User: Which surface of the Salmonella enterica invasion protein IagB does this 86-residue minibinder cover?

Target: MRYFFSIVIWLISINTAWADCWLQAEKMFNIESELLYAIAQQESAMKPGAIGHNRDGSTDIGLMQINSSHMKRLKKMGISEKQLLQDPCISVIVGASILSDMMKSTVIAGRPLVLIMPERHRKELI

Starting binder: EPPLPTTPGEIRNYIRGPRERYVPGAGPAQLPPDAPPDEREEWYRRRKEAFEALSPEEREAFFEQFQEIYRANRPMFRAALRAAPA

In silico complex, binder last:
Amino acid sequence: MRYFFSIVIWLISINTAWADCWLQAEKMFNIESELLYAIAQQESAMKPGAIGHNRDGSTDIGLMQINSSHMKRLKKMGISEKQLLQDPCISVIVGASILSDMMKSTVIAGRPLVLIMPERHRKELI
Amino acid sequence: EPPLPTTPGEIRNYIRGPRERYVPGAGPAQLPPDAPPDEREEWYRRRKEAFEALSPEEREAFFEQFQEIYRANRPMFRAALRAAPA
Repeated sequence: MRYFFSIVIWLISINTAWADCWLQAEKMFNIESELLYAIAQQESAMKPGAIGHNRDGSTDIGLMQINSSHMKRLKKMGISEKQLLQDPCISVIVGASILSDMMKSTVIAGRPLVLIMPERHRKELI
Repeated sequence: EPPLPTTPGEIRNYIRGPRERYVPGAGPAQLPPDAPPDEREEWYRRRKEAFEALSPEEREAFFEQFQEIYRANRPMFRAALRAAPA
């Protein structure tokens, strides 16, 4: 009985985590799961263990090719390089978190976006 | 043929359009920002089911649209994933 429940829970957890990682990242960060999937396919060919080496000595880590420059911050949050490589869900969620900050901006910094923001702020519209 | 999107907001809107066109049973491409949590959860569930019902060929065609959007905007996405200059 105990082994039966453990095996079933384990099988459900594995299938659910893999199948739902993209959707869960979308729910958490409001990033379209289809875009996250496209990134993983283009950057790592869906290989969780992918490591890219850059000319500046940094590395791109895992399914989403997260640059090692993030690792100081991620380690403070309890996320290791090993986890990015061994858990594709963590790679997707971390990638979504980083992209979510970028996607909140409607225009890249360096354009006169500041003039538009005061107008939107005064109207309090999103 | 409209040009490919170049800003985060345009990218998000473009993606939502293909989702609705390609997976008709999935419901609207987006919900109002103030949609109730239970309505939003049902929307995600319905979209997941509709996507899982696609054939392999339909699924590949669906994702090709997003691949093209990503390729066109890869420098912007890579800049975010690499962080600001080290």

Model: A largely helical face, where the target's acidic Glu32, Glu34, Glu43 and Asp60 accompany its hydrophobic Leu35, Ile39, Leu99, Met102 and Met103. The binder's third helix supplies most of the contacts, assisted by the other two. Every structure and binding outcome here comes from computation, not experiment.

User: Is the P8R, R74D, M76I variant worth pursuing for binding?

Model: No, it is predicted to bind worse than the start. Binder Arg8 loses the proline's contact with target Met102 and Met103, and Asp74 replaces a salt bridge to target Glu43 with a nearby like charge. Binder Ile76 reaches more hydrophobic surface and the pose shifts, but the lost packing and repulsion probably outweigh that gain.

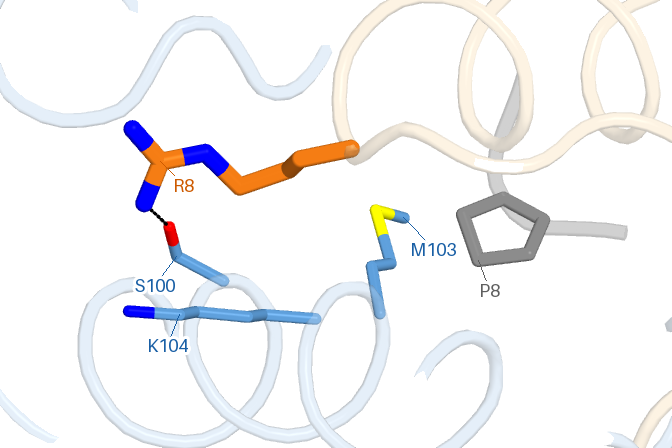
P8R near target Ser100, Met103 and Lys104, with the old side chain gray, the new one orange and target residues blue. Only one of the repeated predictions is pictured each time, with dashes for its possible hydrogen bonds; the text follows the consensus of the predictions, so the two can differ.

User: Would R12G, R71K, R74Q bind better or worse than the running best?

Model: Far worse, by prediction, with no reliable placement on the target. In the starting binder, Arg12 pairs with target Glu32, Arg71 rests on Gln42, and Arg74 pairs with Glu43. Glycine and glutamine cannot form those salt bridges, a plausible cost on this acidic surface.

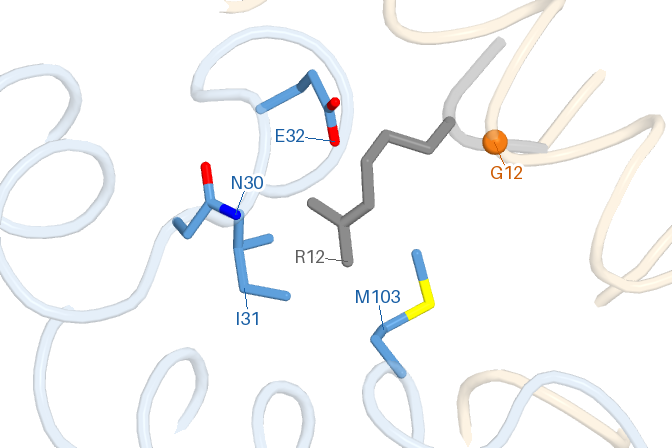
R12G beside target Asn30, Glu32 and Met103.

User: What verdict would you give E41V, F66R, Y70W?

Model: Unfavourable; predicted binding falls sharply, and the new contacts are uncertain. Valine removes the charge that pairs binder Glu41 with target Lys27, and arginine replaces the ring lying against target Glu34. Tryptophan may also fit poorly where binder Tyr70 nestles among target Ile39, Gln42 and Glu43.

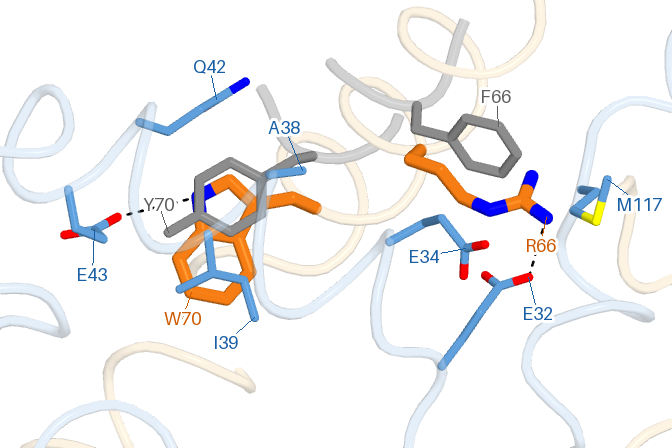
Y70W and F66R with target Glu32, Glu34, Ile39, Gln42 and Glu43.

User: Choose one label for F66L, Q67M, Y70F: beneficial, detrimental or neutral.

Model: Detrimental, with a large predicted loss and no dependable pose. These third-helix mutations look conservative, yet they remove the groups through which binder Gln67 and Tyr70 hydrogen-bond to target Gln42 and Glu43. Those bonds may matter, though the binder also loses its Phe66 ring.

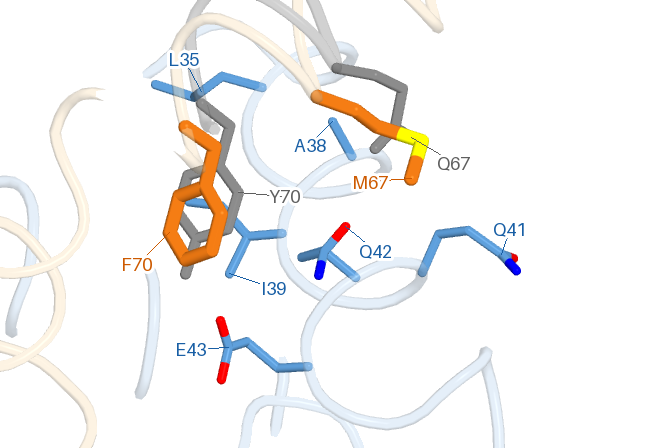
Y70F and Q67M with target Ala38, Ile39, Gln42 and Glu43.

User: What happens to binding if we go with A83S?

Model: Nothing really; predicted binding is roughly unchanged. In the binder's tail, Ala83 touches target His70, whereas Ser83 makes a backbone hydrogen bond to it. The trade appears even, and the starting design remains the running best.

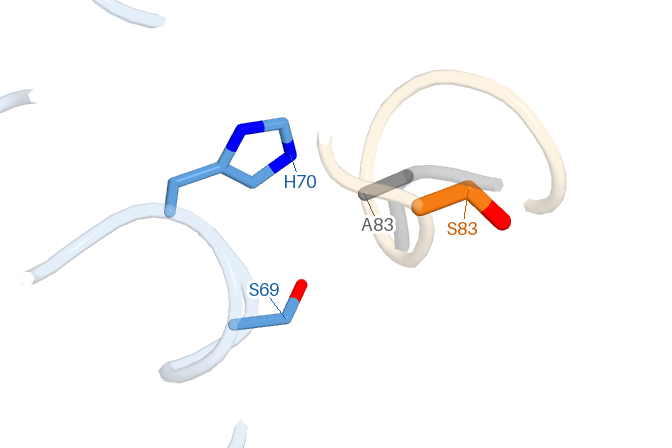
A83S beside target Ser69 and His70.

User: Evaluate the effect of A61D, F62Y, Q67M, Y70L on affinity.

Model: Predicted affinity decreases greatly, and no clear binding mode emerges. Binder Ala61 has no regular target partner, while Phe62 lies against target Glu34. The binder again gives up the hydrogen-bonding side chains of Gln67 and Tyr70, making them suspects, although neither is changed alone.

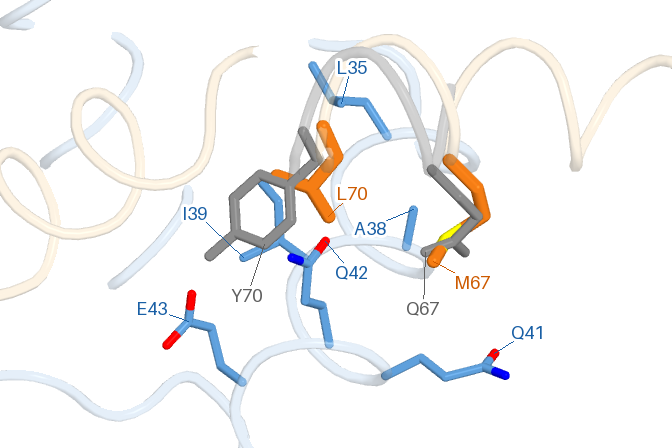
Y70L and Q67M near target Ala38, Ile39, Gln42 and Glu43.

User: Is P8K, R12F, I15L, R78E worth pursuing?

Model: No, it is expected to bind far worse, and its position is unresolved. Binder Arg78 ordinarily bridges target Glu43 and Asp60 and bonds to the Gln65 backbone, so a glutamate there would probably be repelled. R12F also removes the first helix's Arg12 pairing with target Glu32.

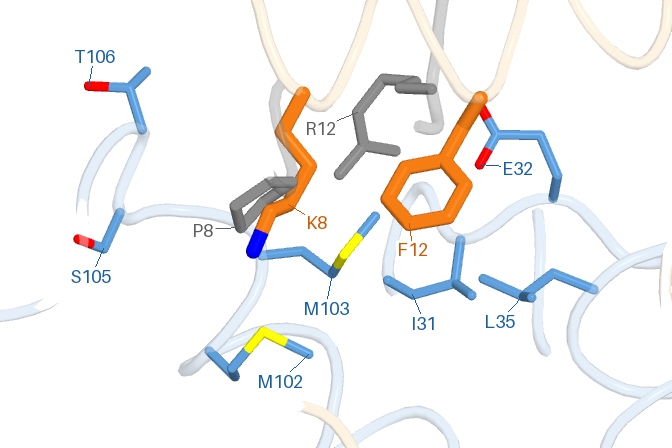
P8K and R12F with target Glu32, Leu35, Met102 and Met103.

User: Would P8F, R19Y, A29G, A83S bind better or worse than the running best?

Model: Better, by prediction, and all four mutations carry forward. Binder Phe8 keeps the contacts with target Met102 and Met103 and adds Leu99. Where binder Arg19 has no lasting contact, Tyr19 leans on target Glu32 and hydrogen-bonds to Glu34. These first-helix aromatics are the likeliest contributors, since binder Gly29 makes no steady contact and A83S alone is neutral. Elsewhere, binder Arg47 gains a salt bridge to target Glu26, while Arg16 loses its bridge to Glu32.

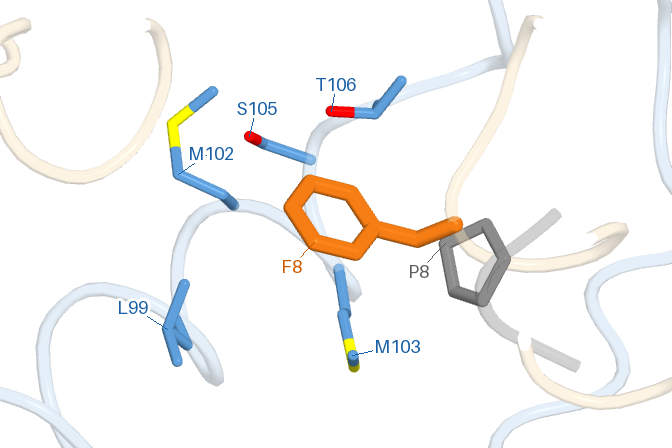
P8F beside target Leu99, Met102 and Met103.

User: What is your verdict on T6F, E10N, F77I?

Model: Unfavourable; modelled binding goes down. Binder positions 6 and 10 engage nothing consistently, before or after. Binder Phe77 sits against target Leu35 and Leu99, but Ile77 meets Ile39 instead. The pose moves, and binder Arg78 loses its bond to the target's Gln65 backbone, suggesting that the ring helps seat the third helix.

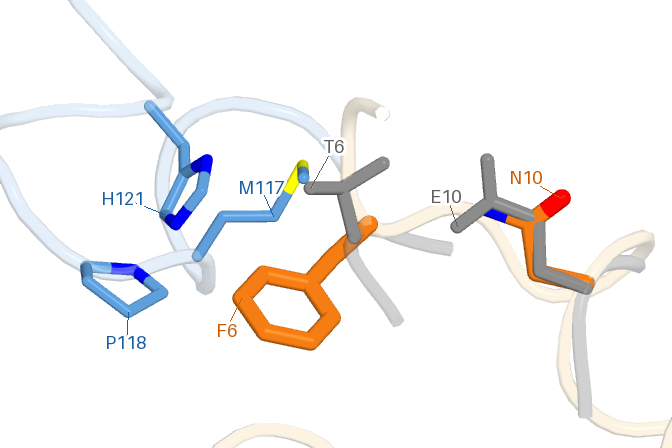
T6F and E10N with target Met117, Pro118 and His121.

User: Is P33L, Y44E, F77M beneficial, detrimental or neutral?

Model: Detrimental, as computed. In the binder's second helix, Tyr44 covers target Leu23 and Lys27, whereas Glu44 only grazes Lys27. Binder Met77 keeps target Leu35 but loses Leu99. A new contact between binder Leu33 and target Asn30 apparently cannot make up for the two rings.

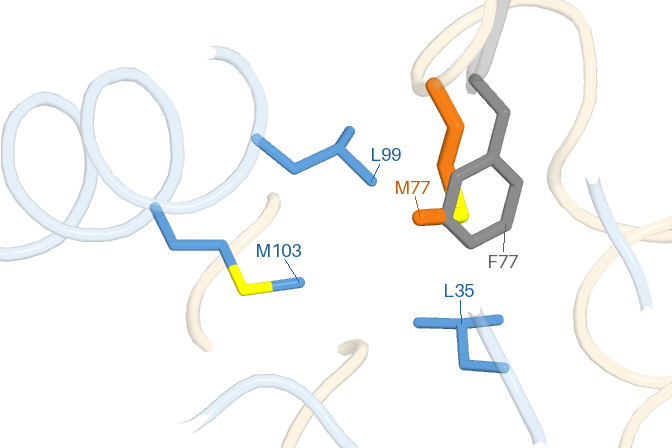
F77M with target Leu35, Leu99 and Met103.

User: What happens if we go with F77H, L81I, A84M?

Model: Predicted binding gets much weaker. Binder His77 leaves target Leu35 and Leu99 for Ile39. Binder Ile81 keeps the backbone bond to target His70 but lacks leucine's packing against Ile98 and Leu99, and Met84 retains target Ser69 while losing His70. The pose shifts and nearby backbone bonds disappear, plausibly because the hydrophobic patch is poorly filled.

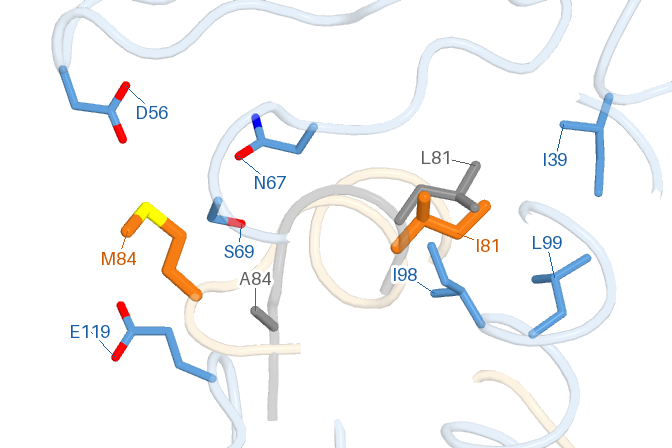
L81I and A84M near target Asn67, Ser69, Ile98 and Leu99.

User: Evaluate the effect of V23L on affinity.

Model: Computed affinity increases, so V23L joins the running best. Neither valine nor leucine at this binder loop position touches the target steadily, and binder Arg47 loses a salt bridge to target Glu34. The contacts do not explain the gain.

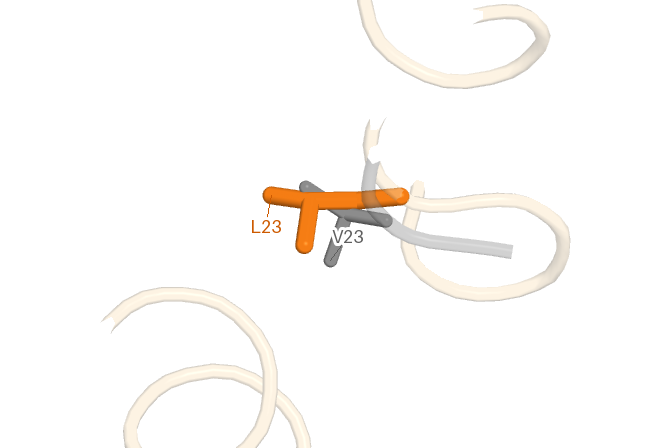
V23L, with no target residue close enough to draw.

User: Is G29L, K48L, R59W, R82N worth pursuing?

Model: No, it is predicted to bind worse. Binder Arg82 pairs with target Asp60 and lies along Asn67; Asn82 keeps only the backbone bond to target Ser69. Binder Leu29 just brushes target Glu32, and positions 48 and 59 have no stable partners either way. The lost charge is a reasonable explanation, though the pose also changes.

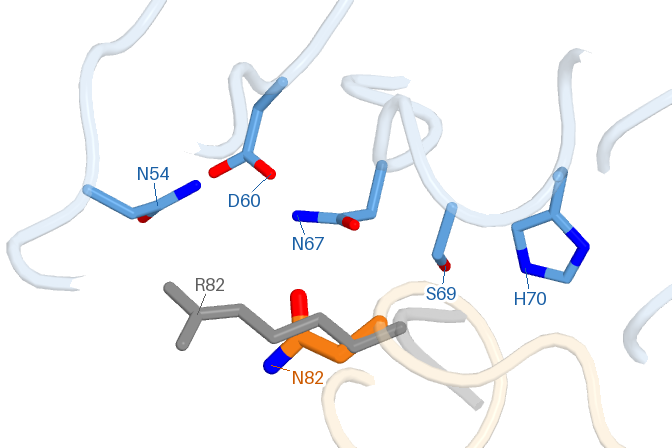
R82N with target Asp60, Asn67 and Ser69.

User: Would R74I bind better or worse than the running best?

Model: Worse, in the prediction. Binder Arg74 forms a salt bridge with target Glu43, while Ile74 finds no partner. The binder shifts, and its Arg78 loses target Asp60 and the Gln65 backbone. As a lone mutation, this ties the loss to position 74, whose arginine may steady the neighbouring polar network.

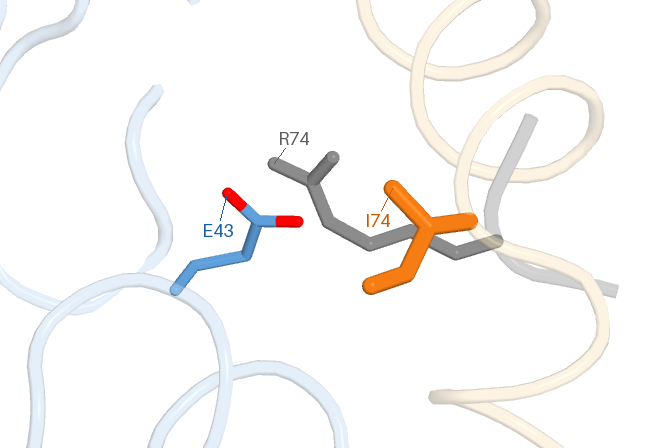
R74I beside target Glu43.

User: What verdict would you give I15L, E64Q, Y70N?

Model: Unfavourable; expected binding drops. Binder Leu15 still touches target Glu32, and position 64 stays unengaged. The shorter binder Asn70 bonds to the target's Ala38 backbone and keeps Ile39, but gives up tyrosine's contacts with Gln42 and Glu43. In the altered pose, binder Gln67 also loses a hydrogen bond to target Gln42. Tyrosine's reach seems important.

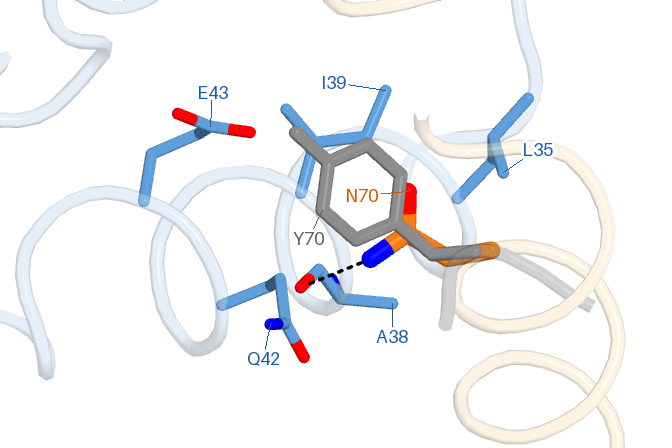
Y70N with target Ala38, Ile39, Gln42 and Glu43.

User: Choose a label for I15F, P18L, W43F: beneficial, detrimental or neutral.

Model: Beneficial, by prediction, and all three enter the running best. Binder Ile15 touches only target Glu32 at this stage, while Phe15 also reaches Leu35. Binder positions 18 and 43 make no persistent contact before or after. The ring's added hydrophobic packing may be responsible, but the pose also adjusts, bringing binder Ser83 against target Met102.

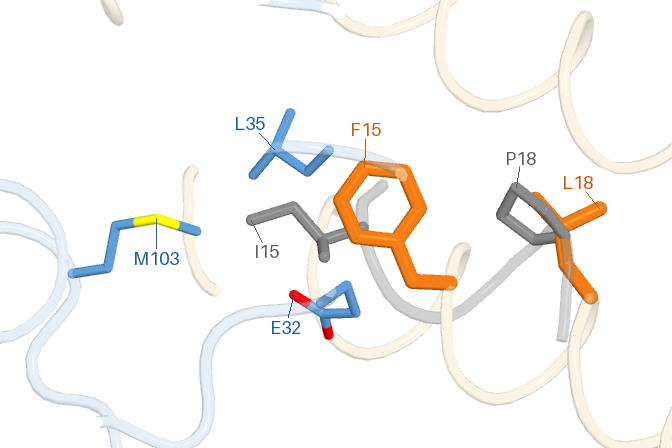
I15F and P18L near target Glu32, Leu35 and Met103.

User: What happens to binding with F8L, F63V, R78H, L81A?

Model: It is predicted to get much weaker. Binder His78 hydrogen-bonds to target Glu43 but lacks arginine's salt bridges to Glu43 and Asp60 and its bond to Gln65. Binder Ala81 no longer reaches target Gly95 and Leu99, and the pose moves. Binder Leu8 and Val63 still contact target Met103 and Tyr37 respectively, so positions 78 and 81 are the likelier causes.

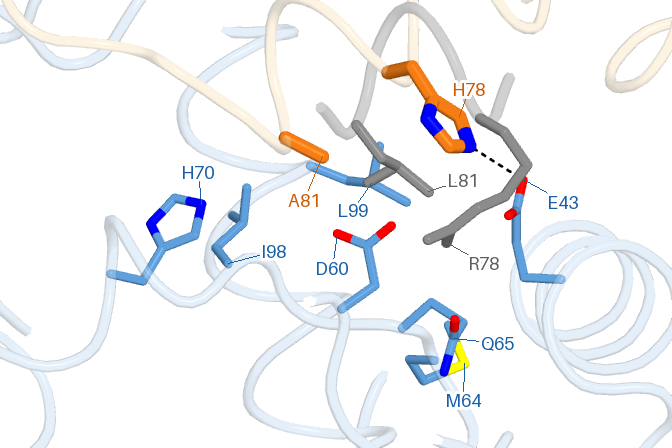
L81A and R78H with target Glu43, Asp60, Gln65, His70 and Leu99.

User: Evaluate the effect of R12K on affinity.

Model: There is no discernible effect on predicted affinity, so the running best keeps Arg12. Binder Lys12 preserves the salt bridge to target Glu32 and the bond to the Asn30 backbone, though it loses touch with Met103. Either positive side chain appears to serve.

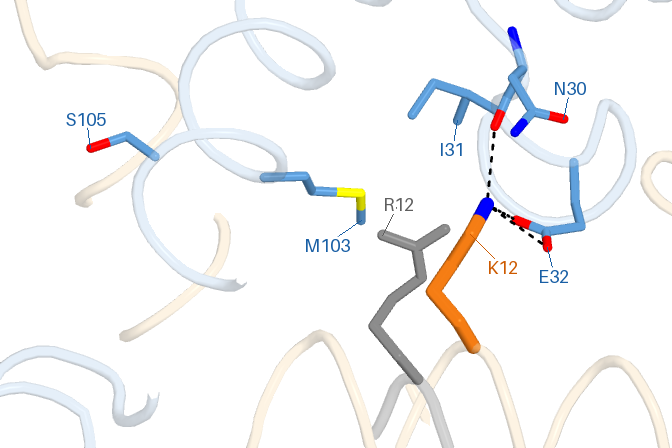
R12K beside target Asn30, Glu32 and Met103.

User: Which design comes out best overall?

Model: The one carrying P8F, I15F, P18L, R19Y, V23L, A29G, W43F and A83S, which is predicted to bind far better than the start.

Its sequence: EPPLPTTFGEIRNYFRGLYERYLPGAGPGQLPPDAPPDEREEFYRRRKEAFEALSPEEREAFFEQFQEIYRANRPMFRAALRSAPA

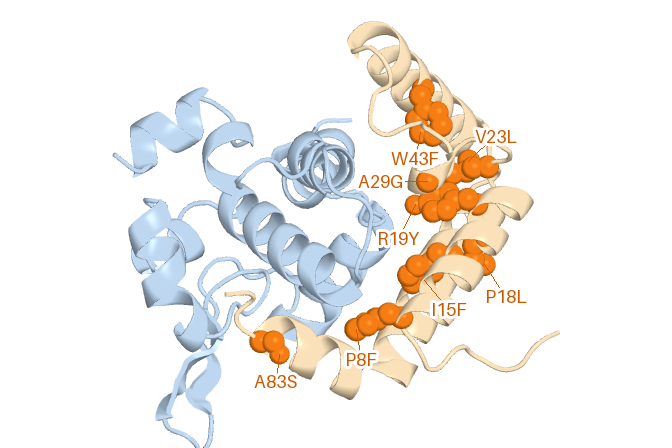
The whole final complex, with the target pale blue, the binder pale orange and side chains that differ from the start as orange spheres.

User: What does this target want from a binder?

Model: The predictions favour positive charge facing the target's acids: binder Arg74 and Arg78 at target Glu43, Arg78 and Arg82 at target Asp60, and arginine or lysine at position 12 for target Glu32. They also favour keeping binder Gln67 and Tyr70, which both pack and hydrogen-bond around target Gln42 and Glu43.

For the hydrophobic patch around target Leu35, Leu99 and Met103, the preferred designs offer Phe77, Leu81 and phenylalanines at 8 and 15. Binder Tyr19 adds a bond to target Glu34, and Tyr44 covers target Leu23 and Lys27. Binder Leu23 is favoured too, for no evident contact reason.

Most of these preferences are inferred from grouped mutations. Within that limit, the predictions argue against acidic or uncharged replacements for binder arginines 74, 78 and 82, stripping the polar groups from 67 and 70, and smaller or differently shaped side chains at 77 and 81.